# Minibinder design review: Macro domain-containing protein

A phenylalanine marks this site on the target, a Macro domain-containing protein. It shares a loop with a tyrosine and a run of three glycines, placing aromatic rings beside bare backbone.

Target sequence: MTIIAQMGDLTKIKCDAIVNPANSYGFMGGGVAGAIKRMGGTQIENEAIAKAPIPVGSAVFTTAGNLPCSYVIHAPTMEQPAMRIGIENVKIATLAALQLGVELKLSSIAIPGMGTGVGGVPVSEAAEAIVDIAKGFEKKIDKIILIDRNQEMVSYFKKFI

Starting minibinder, 78 residues: MDYDELLKTEEGIREAAKIIKKELKEKYGDKISDEIIDDFIDDLERLLKVQLKKGKNVREALESYLKDVDYAVGNLLQ

This is the structural model for those sequences.
């Protein structure tokens, strides 16, 4: 059982599932969601929209298109795109994603920084919340990969692990 | 700018989105990429169409979204 933090591209990591910090409508216009759509294909967004509305605090999964993983887990941090959010939304979205990962019997899951782009949550706060929640799943998922392109985010992940 | 008549139909929402895209490019084009602006507009158009179908106040949804875009751009520029 391992939690690791690394610099990298979420859309290129080989694992069972990656987490999309979604909105409740399933729109994947920009940020991490946009990168997932661009690299994995529009089918991912079409499937997410078909399962919307996805309440903040819930998660759904879709196929992963062209990504090197089996699933995308869509865990909304915000009800609408571009919405300002607080740390509680990061916490409940992270929890929902990991709970779904257990239900799917995943061996590995990759989680990016959540709420830190357009959502406005400070990087250190988001990192601490994500790590704290991930530690609760150490015995339930073999490998939890905390991955981001932002070096500051990864440094805080490593600090809190 | 008053979008009220445009916001009554899906076709009008598409036209409003084109106008707003131009306005965002004028306001933020030096600061954020065209890709980011296109992302905001794509999400806006789909959000407004959902609000229209639900019989919600589409103009209020637009105004709220544009305030959120202003905040989001500030976060991206930090």

Every structure and every verdict on binding here comes from computational prediction, and none is measured.

The binder meets the target through its helices 3 and 4. All mutations are in the binder. Each design is built on the baseline, the best design so far, and its mutations carry forward only if it improves on that baseline.

## 1. Y65->F/Y71->A

With Y65->F/Y71->A, the design is less likely to bind than the start, by the model. On helix 4, Y65 rests against target P81 and A82, and Y71 against target R84. One loses a hydroxyl and the other its ring. The binder has no reliable placement, and the two losses cannot be weighed separately.

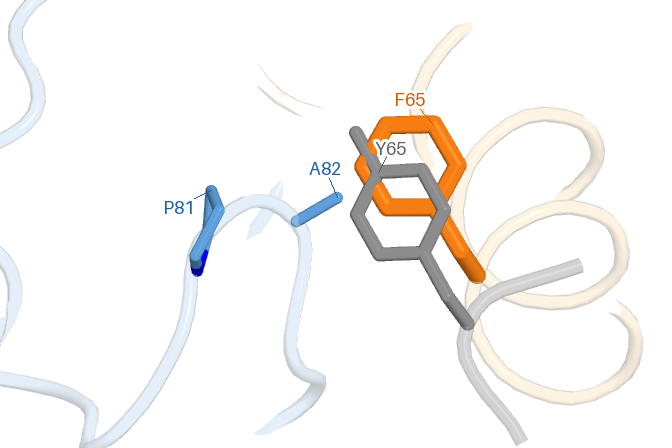
Y65->F beside target P81 and A82, with the old side chain gray, the new one orange and target residues blue. Dashes in these pictures mark polar contacts in a single prediction; the description keeps to bonds found in a majority of the models.

## 2. D39->E/L47->E

The model rates D39->E/L47->E, both on helix 3, less likely to bind. In the baseline, D39 lies against target G29 and G30, and L47 against target Y25. A carboxylate is probably a poor substitute for leucine beside an aromatic ring, though the new pose is too uncertain to show this.

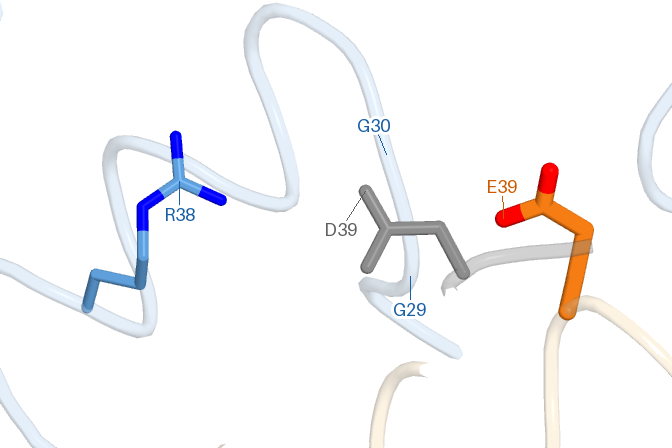
D39->E near target G29, G30 and R38.

## 3. R46->W/Q51->E

R46->W/Q51->E lowers the predicted likelihood of binding. On helix 3, R46 touches target F27 and forms a salt bridge with target E45, while Q51 hydrogen-bonds to target Y25. Tryptophan cannot keep the bridge, and glutamate lacks the amide's donor group. Either could matter, but no dependable complex emerges.

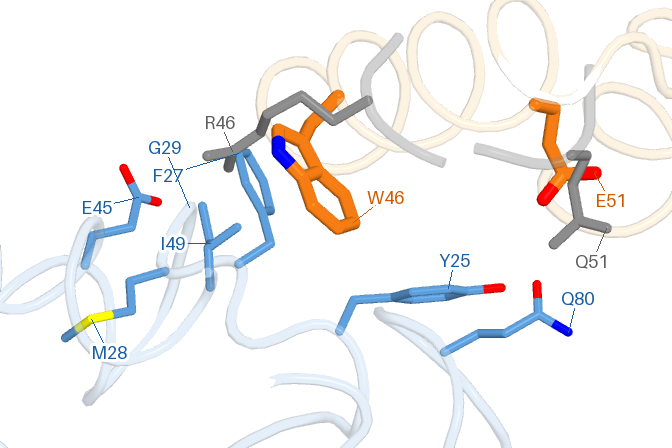
R46->W/Q51->E among target residues including Y25, F27 and E45.

## 4. D43->T/Y71->I

Binding is less likely with D43->T/Y71->I, according to the model, which leaves the pose unsettled. Helix 3 residue D43 hydrogen-bonds to the backbone of target G29 and touches target P81. Threonine may fall short of that backbone, and both new side chains branch at the beta carbon, which can strain a helix.

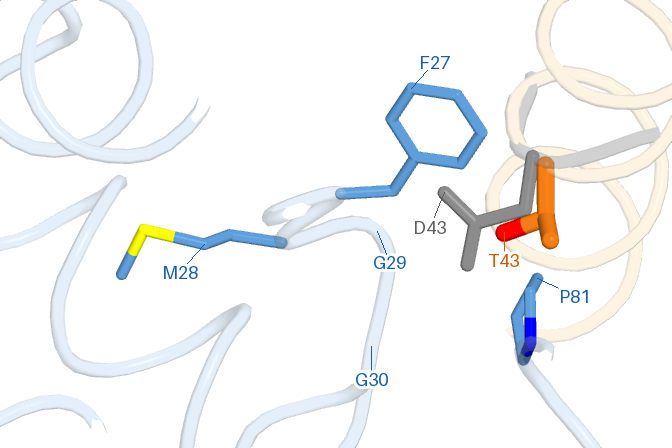
D43->T laid onto the baseline pose, with target F27, G29, G30 and P81.

## 5. D43->N/V50->R

The D43->N/V50->R design comes out less likely to bind in the model. Asparagine removes the charge facing target G29, and arginine replaces a small hydrophobic contact between helix 3 and target Y25 with a long, charged chain. Without a trustworthy pose, the cause stays open.

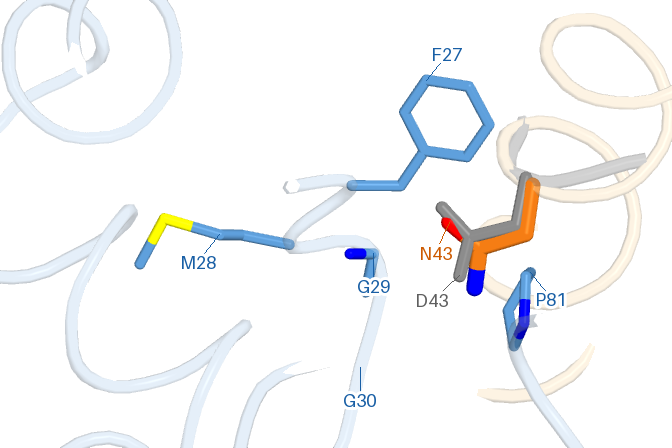
D43->N overlaid on the baseline pose, near target G29, G30 and P81.

## 6. D39->N/Y71->K

For D39->N/Y71->K, the prediction is a lower chance of binding. Binder position 39 loses its charge beside target G29 and G30, and lysine replaces the ring that meets target R84. Repulsion between lysine and arginine is plausible, although the model cannot place this binder with confidence.

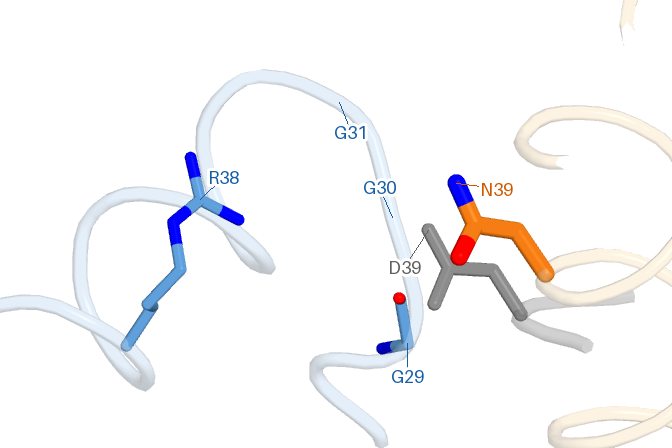
D39->N beside target G29, G30, G31 and R38.

## 7. D39->N/D43->E

D39->N/D43->E is less likely to bind, by the model. Both aspartates contact target G29 in the baseline; one becomes neutral and the other grows by a methylene. The resulting geometry is uncertain, so neither change can be blamed alone. The starting design remains the baseline.

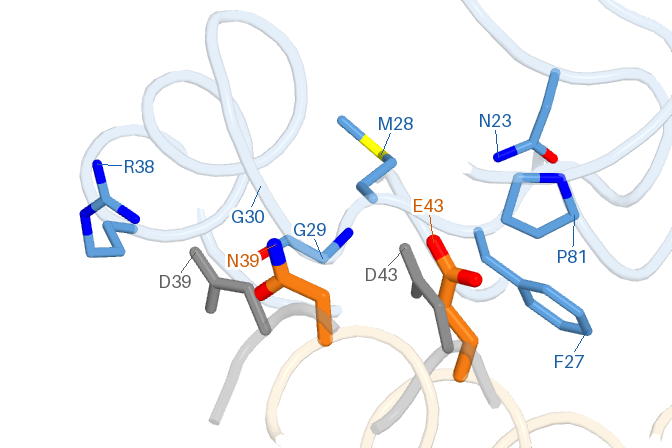
D39->N/D43->E with target F27, G29, G30, R38 and P81.

## 8. Q51->N/A72->E

Q51->N/A72->E makes the design far more likely to bind, by the model, and becomes the baseline. The shorter amide at binder position 51 hydrogen-bonds to target Q80 in place of target Y25. On helix 4, where A72 touches target V118, E72 instead hydrogen-bonds to the backbone of target G31. Glycine leaves its backbone accessible, which may suit a carboxylate.

The pose also shifts. Binder D39 gains a salt bridge to target K37, and binder E35 and I36 settle against target R38, though E35 loses its salt bridge there. Binder D39 leaves target G30, and binder F40 leaves target A82. The credit belongs to the two mutations together.

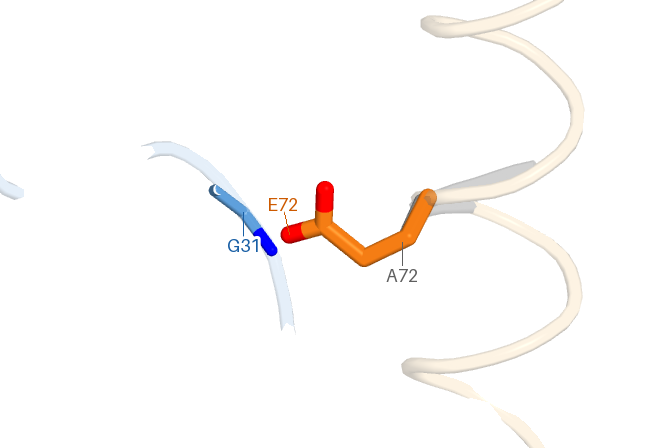
A72->E at target G31, with the old binder laid onto the new pose.

## 9. L47->I/D68->V

Against the new baseline, the model finds L47->I/D68->V far less likely to bind. Binder L47 now sits against target Q80, and D68 on helix 4 against target A82 and V118. Beta-branched replacements may fit these spots or their helices poorly, but there is no credible pose to check.

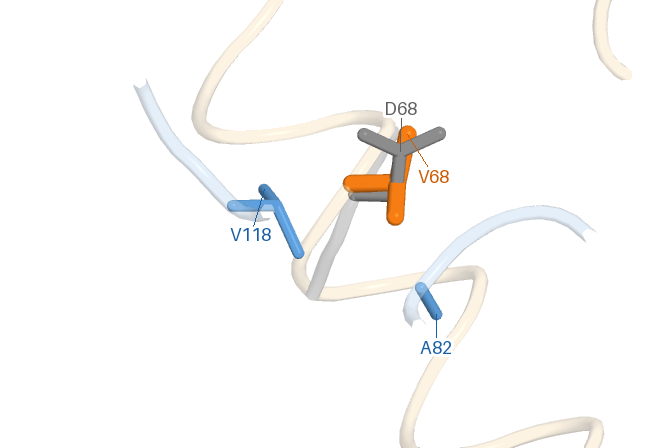
D68->V next to target A82 and V118.

## 10. R46->K/N51->K

Predicted binding becomes much less likely with R46->K/N51->K, and the pose is unresolved. Lysine at position 46 keeps the charge facing target E45 but lacks arginine's flat guanidinium group, which may suit target F27. At position 51, lysine may be too long to reproduce the hydrogen bond to target Q80.

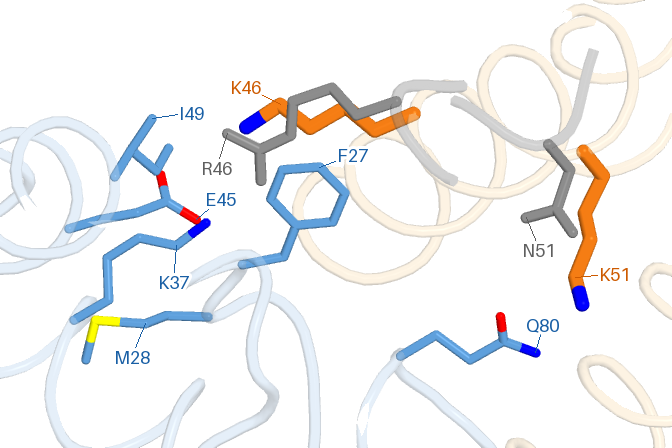
R46->K/N51->K with target F27, K37, E45 and Q80.

## 11. L47->F/N51->Q

L47->F/N51->Q sharply reduces the modelled likelihood of binding. Both baseline residues contact target Q80, and both replacements are larger. Crowding is a reasonable guess, though the model offers no firm arrangement to support it.

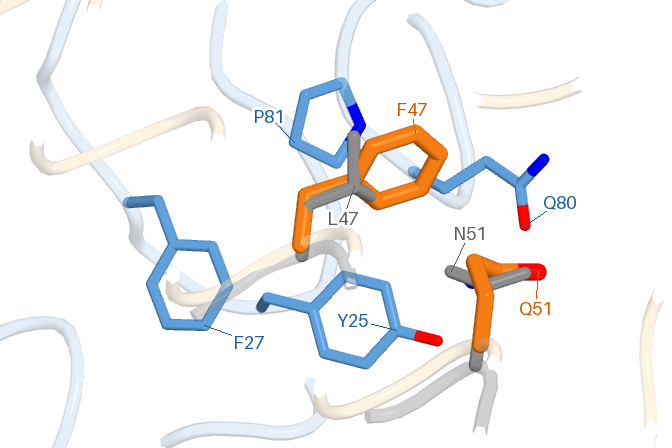
L47->F/N51->Q near target Y25, F27, Q80 and P81.

## 12. Y65->F/E72->L

The model judges Y65->F/E72->L far less likely to bind and cannot dock it reliably. Leucine's side chain cannot make the hydrogen bond to target G31, which is a likely cost. However, binder Y65 also loses its hydroxyl beside target P81 and A82, as in design 1, so that change may contribute.

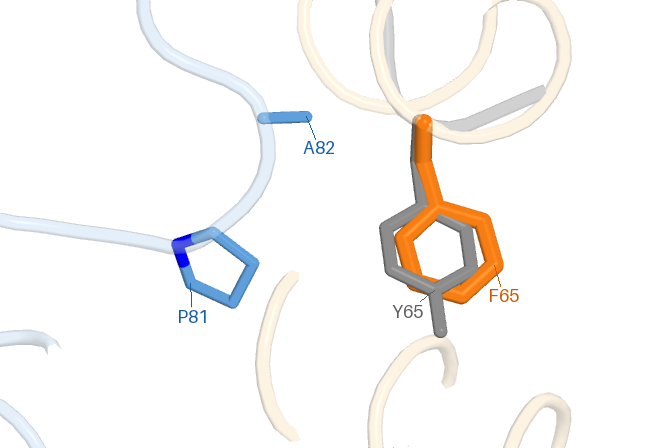
Y65->F laid onto the baseline pose beside target P81 and A82.

## 13. F40->L/R46->G

With F40->L/R46->G, binding is predicted to be far less likely. Helix 3 loses the F40 ring that meets target G30, along with the arginine that engages target F27 and E45. Glycine may also loosen the helix. No well-defined pose distinguishes these effects.

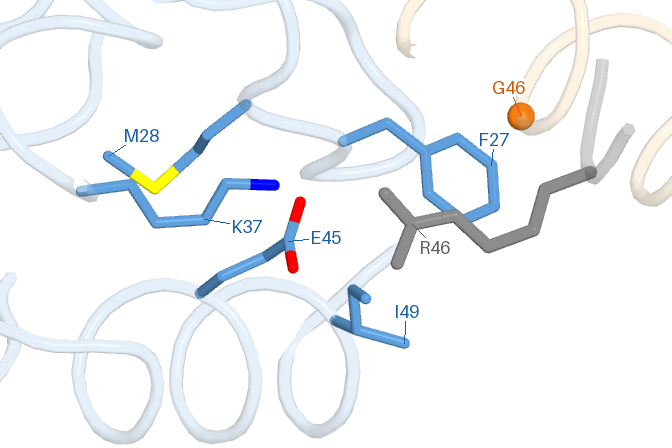
R46->G facing target F27, K37, E45 and I49.

## 14. D43->T/N51->M

D43->T/N51->M leaves the design far less likely to bind in the model, and in a different pose. Binder T43 hydrogen-bonds to target E45 instead of the target's G29 backbone. Binder M51 lies against target Y25, A52 and P53, with no bond to target Q80. These new contacts apparently fail to make up for the old ones.

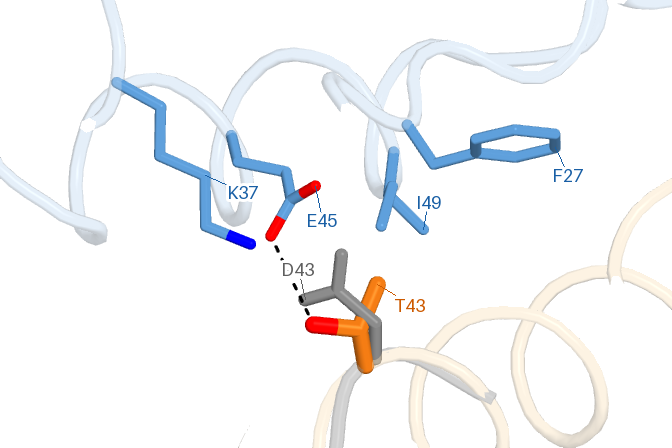
D43->T with target F27, K37, E45 and I49, the old binder laid onto the new pose.

## 15. F40->Y/N51->S

The computed chance of binding falls steeply with F40->Y/N51->S. Tyrosine adds a hydroxyl to the ring beside target G30, and serine may be too short to reach target Q80. The binder's placement is too doubtful to confirm either explanation.

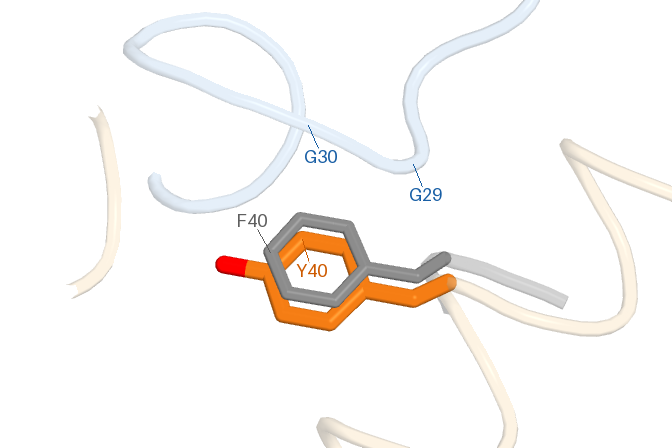
F40->Y beside target G29 and G30.

## 16. D43->E/V50->I

D43->E/V50->I is more likely to bind, by the model, and both mutations join the baseline. Binder E43 keeps aspartate's contacts with target F27 and G29, adds a hydrogen bond to the backbone of target G30 and touches target P81. It also no longer sits close to the like charge of target E45. Binder I50 extends valine's contact with target Y25 to target F27, and binder R46 is no longer near the positive charge of target K37.

Extra reach probably helps, though neither mutation is isolated. D43->E also appears in the unfavorable design 7, so its companion mutation or the surrounding interface seems to matter.

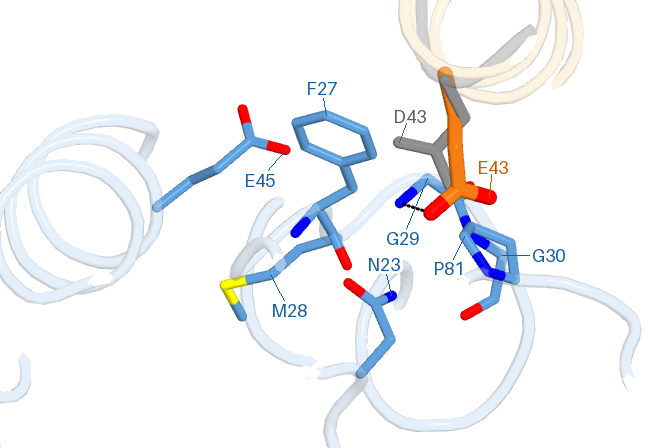
D43->E among target F27, G29, G30, E45 and P81.

## 17. D39->N/N51->Q

The model puts D39->N/N51->Q below the baseline in likelihood of binding. Binder D39 forms salt bridges with target K37 and R38, whereas N39 only touches and hydrogen-bonds to K37. Binder Q51 retains the bond to target Q80, so the lost charge is the likelier cause. Other losses include binder E43's bond to target G30 and binder K56's salt bridge to target E79, while binder D42 approaches the like-charged target E45.

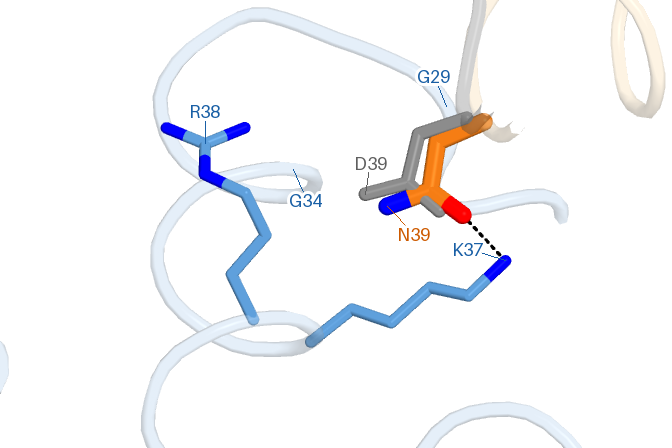
D39->N near target G29, G34, K37 and R38.

## 18. F40->Y/K56->H

F40->Y/K56->H makes binding less likely in the prediction. Binder Y40 meets target G30 as phenylalanine does. In the binder's loop, H56 has no consistent target contact, whereas K56 pairs with target E79. Losing that salt bridge is the simpler explanation, although the added hydroxyl may also cost something.

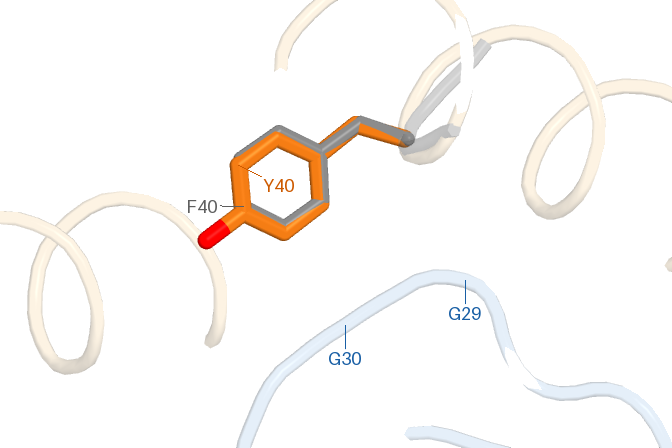
F40->Y against target G29 and G30.

## 19. E43->G/L76->F

The E43->G/L76->F design is less likely to bind, by the model. Glycine gives up the contacts with target F27, G29, G30 and P81. On helix 4, L76 only grazes target R149, while F76 lies against target D9, V32, A35 and R149. The pose shifts, and binder D39 stops resting on target G29 and K37. The added aromatic surface seems insufficient to offset the missing glutamate.

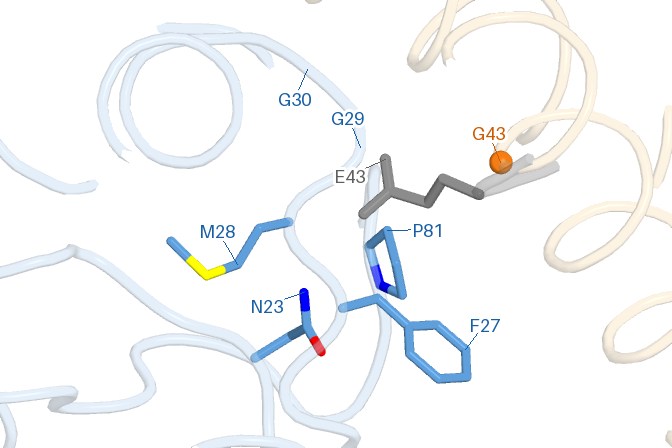
E43->G with target F27, G29, G30 and P81.

## The resulting design and what the target wants

The best design overall is design 16, which carries D43->E/V50->I/Q51->N/A72->E. By the model it is far more likely to bind than the start, and its interface is predicted with confidence.

Final sequence: MDYDELLKTEEGIREAAKIIKKELKEKYGDKISDEIIDDFIDELERLLKINLKKGKNVREALESYLKDVDYEVGNLLQ

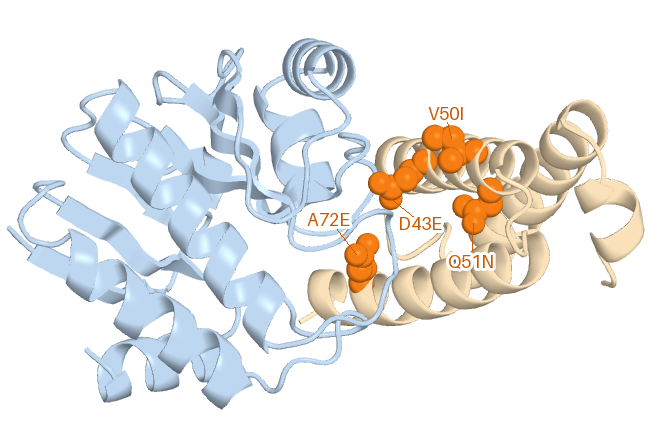
The final complex, with the target pale blue, the binder pale orange and side chains that differ from the start as orange spheres.

The predictions favor carboxylates that reach the backbone of the target's glycine loop: binder E43 at target G29 and G30, and binder E72 at target G31. Around these they favor complementary charges, with binder D39 facing target K37 and R38, binder R46 facing target E45, and binder K56 facing target E79.

They also favor a short amide at binder position 51 for target Q80, and a hydrophobic side chain such as I50 across target Y25 and F27. Binder F40, L47, Y65, D68 and Y71 supply further contact, and no design that changes them improves the prediction.

Mutations come in pairs throughout, so advice on any single position is an inference. With that limit, the predictions argue against neutralizing binder D39, removing the carboxylates at positions 43 and 72, replacing R46 or K56, or exchanging N51 for a longer or shorter side chain.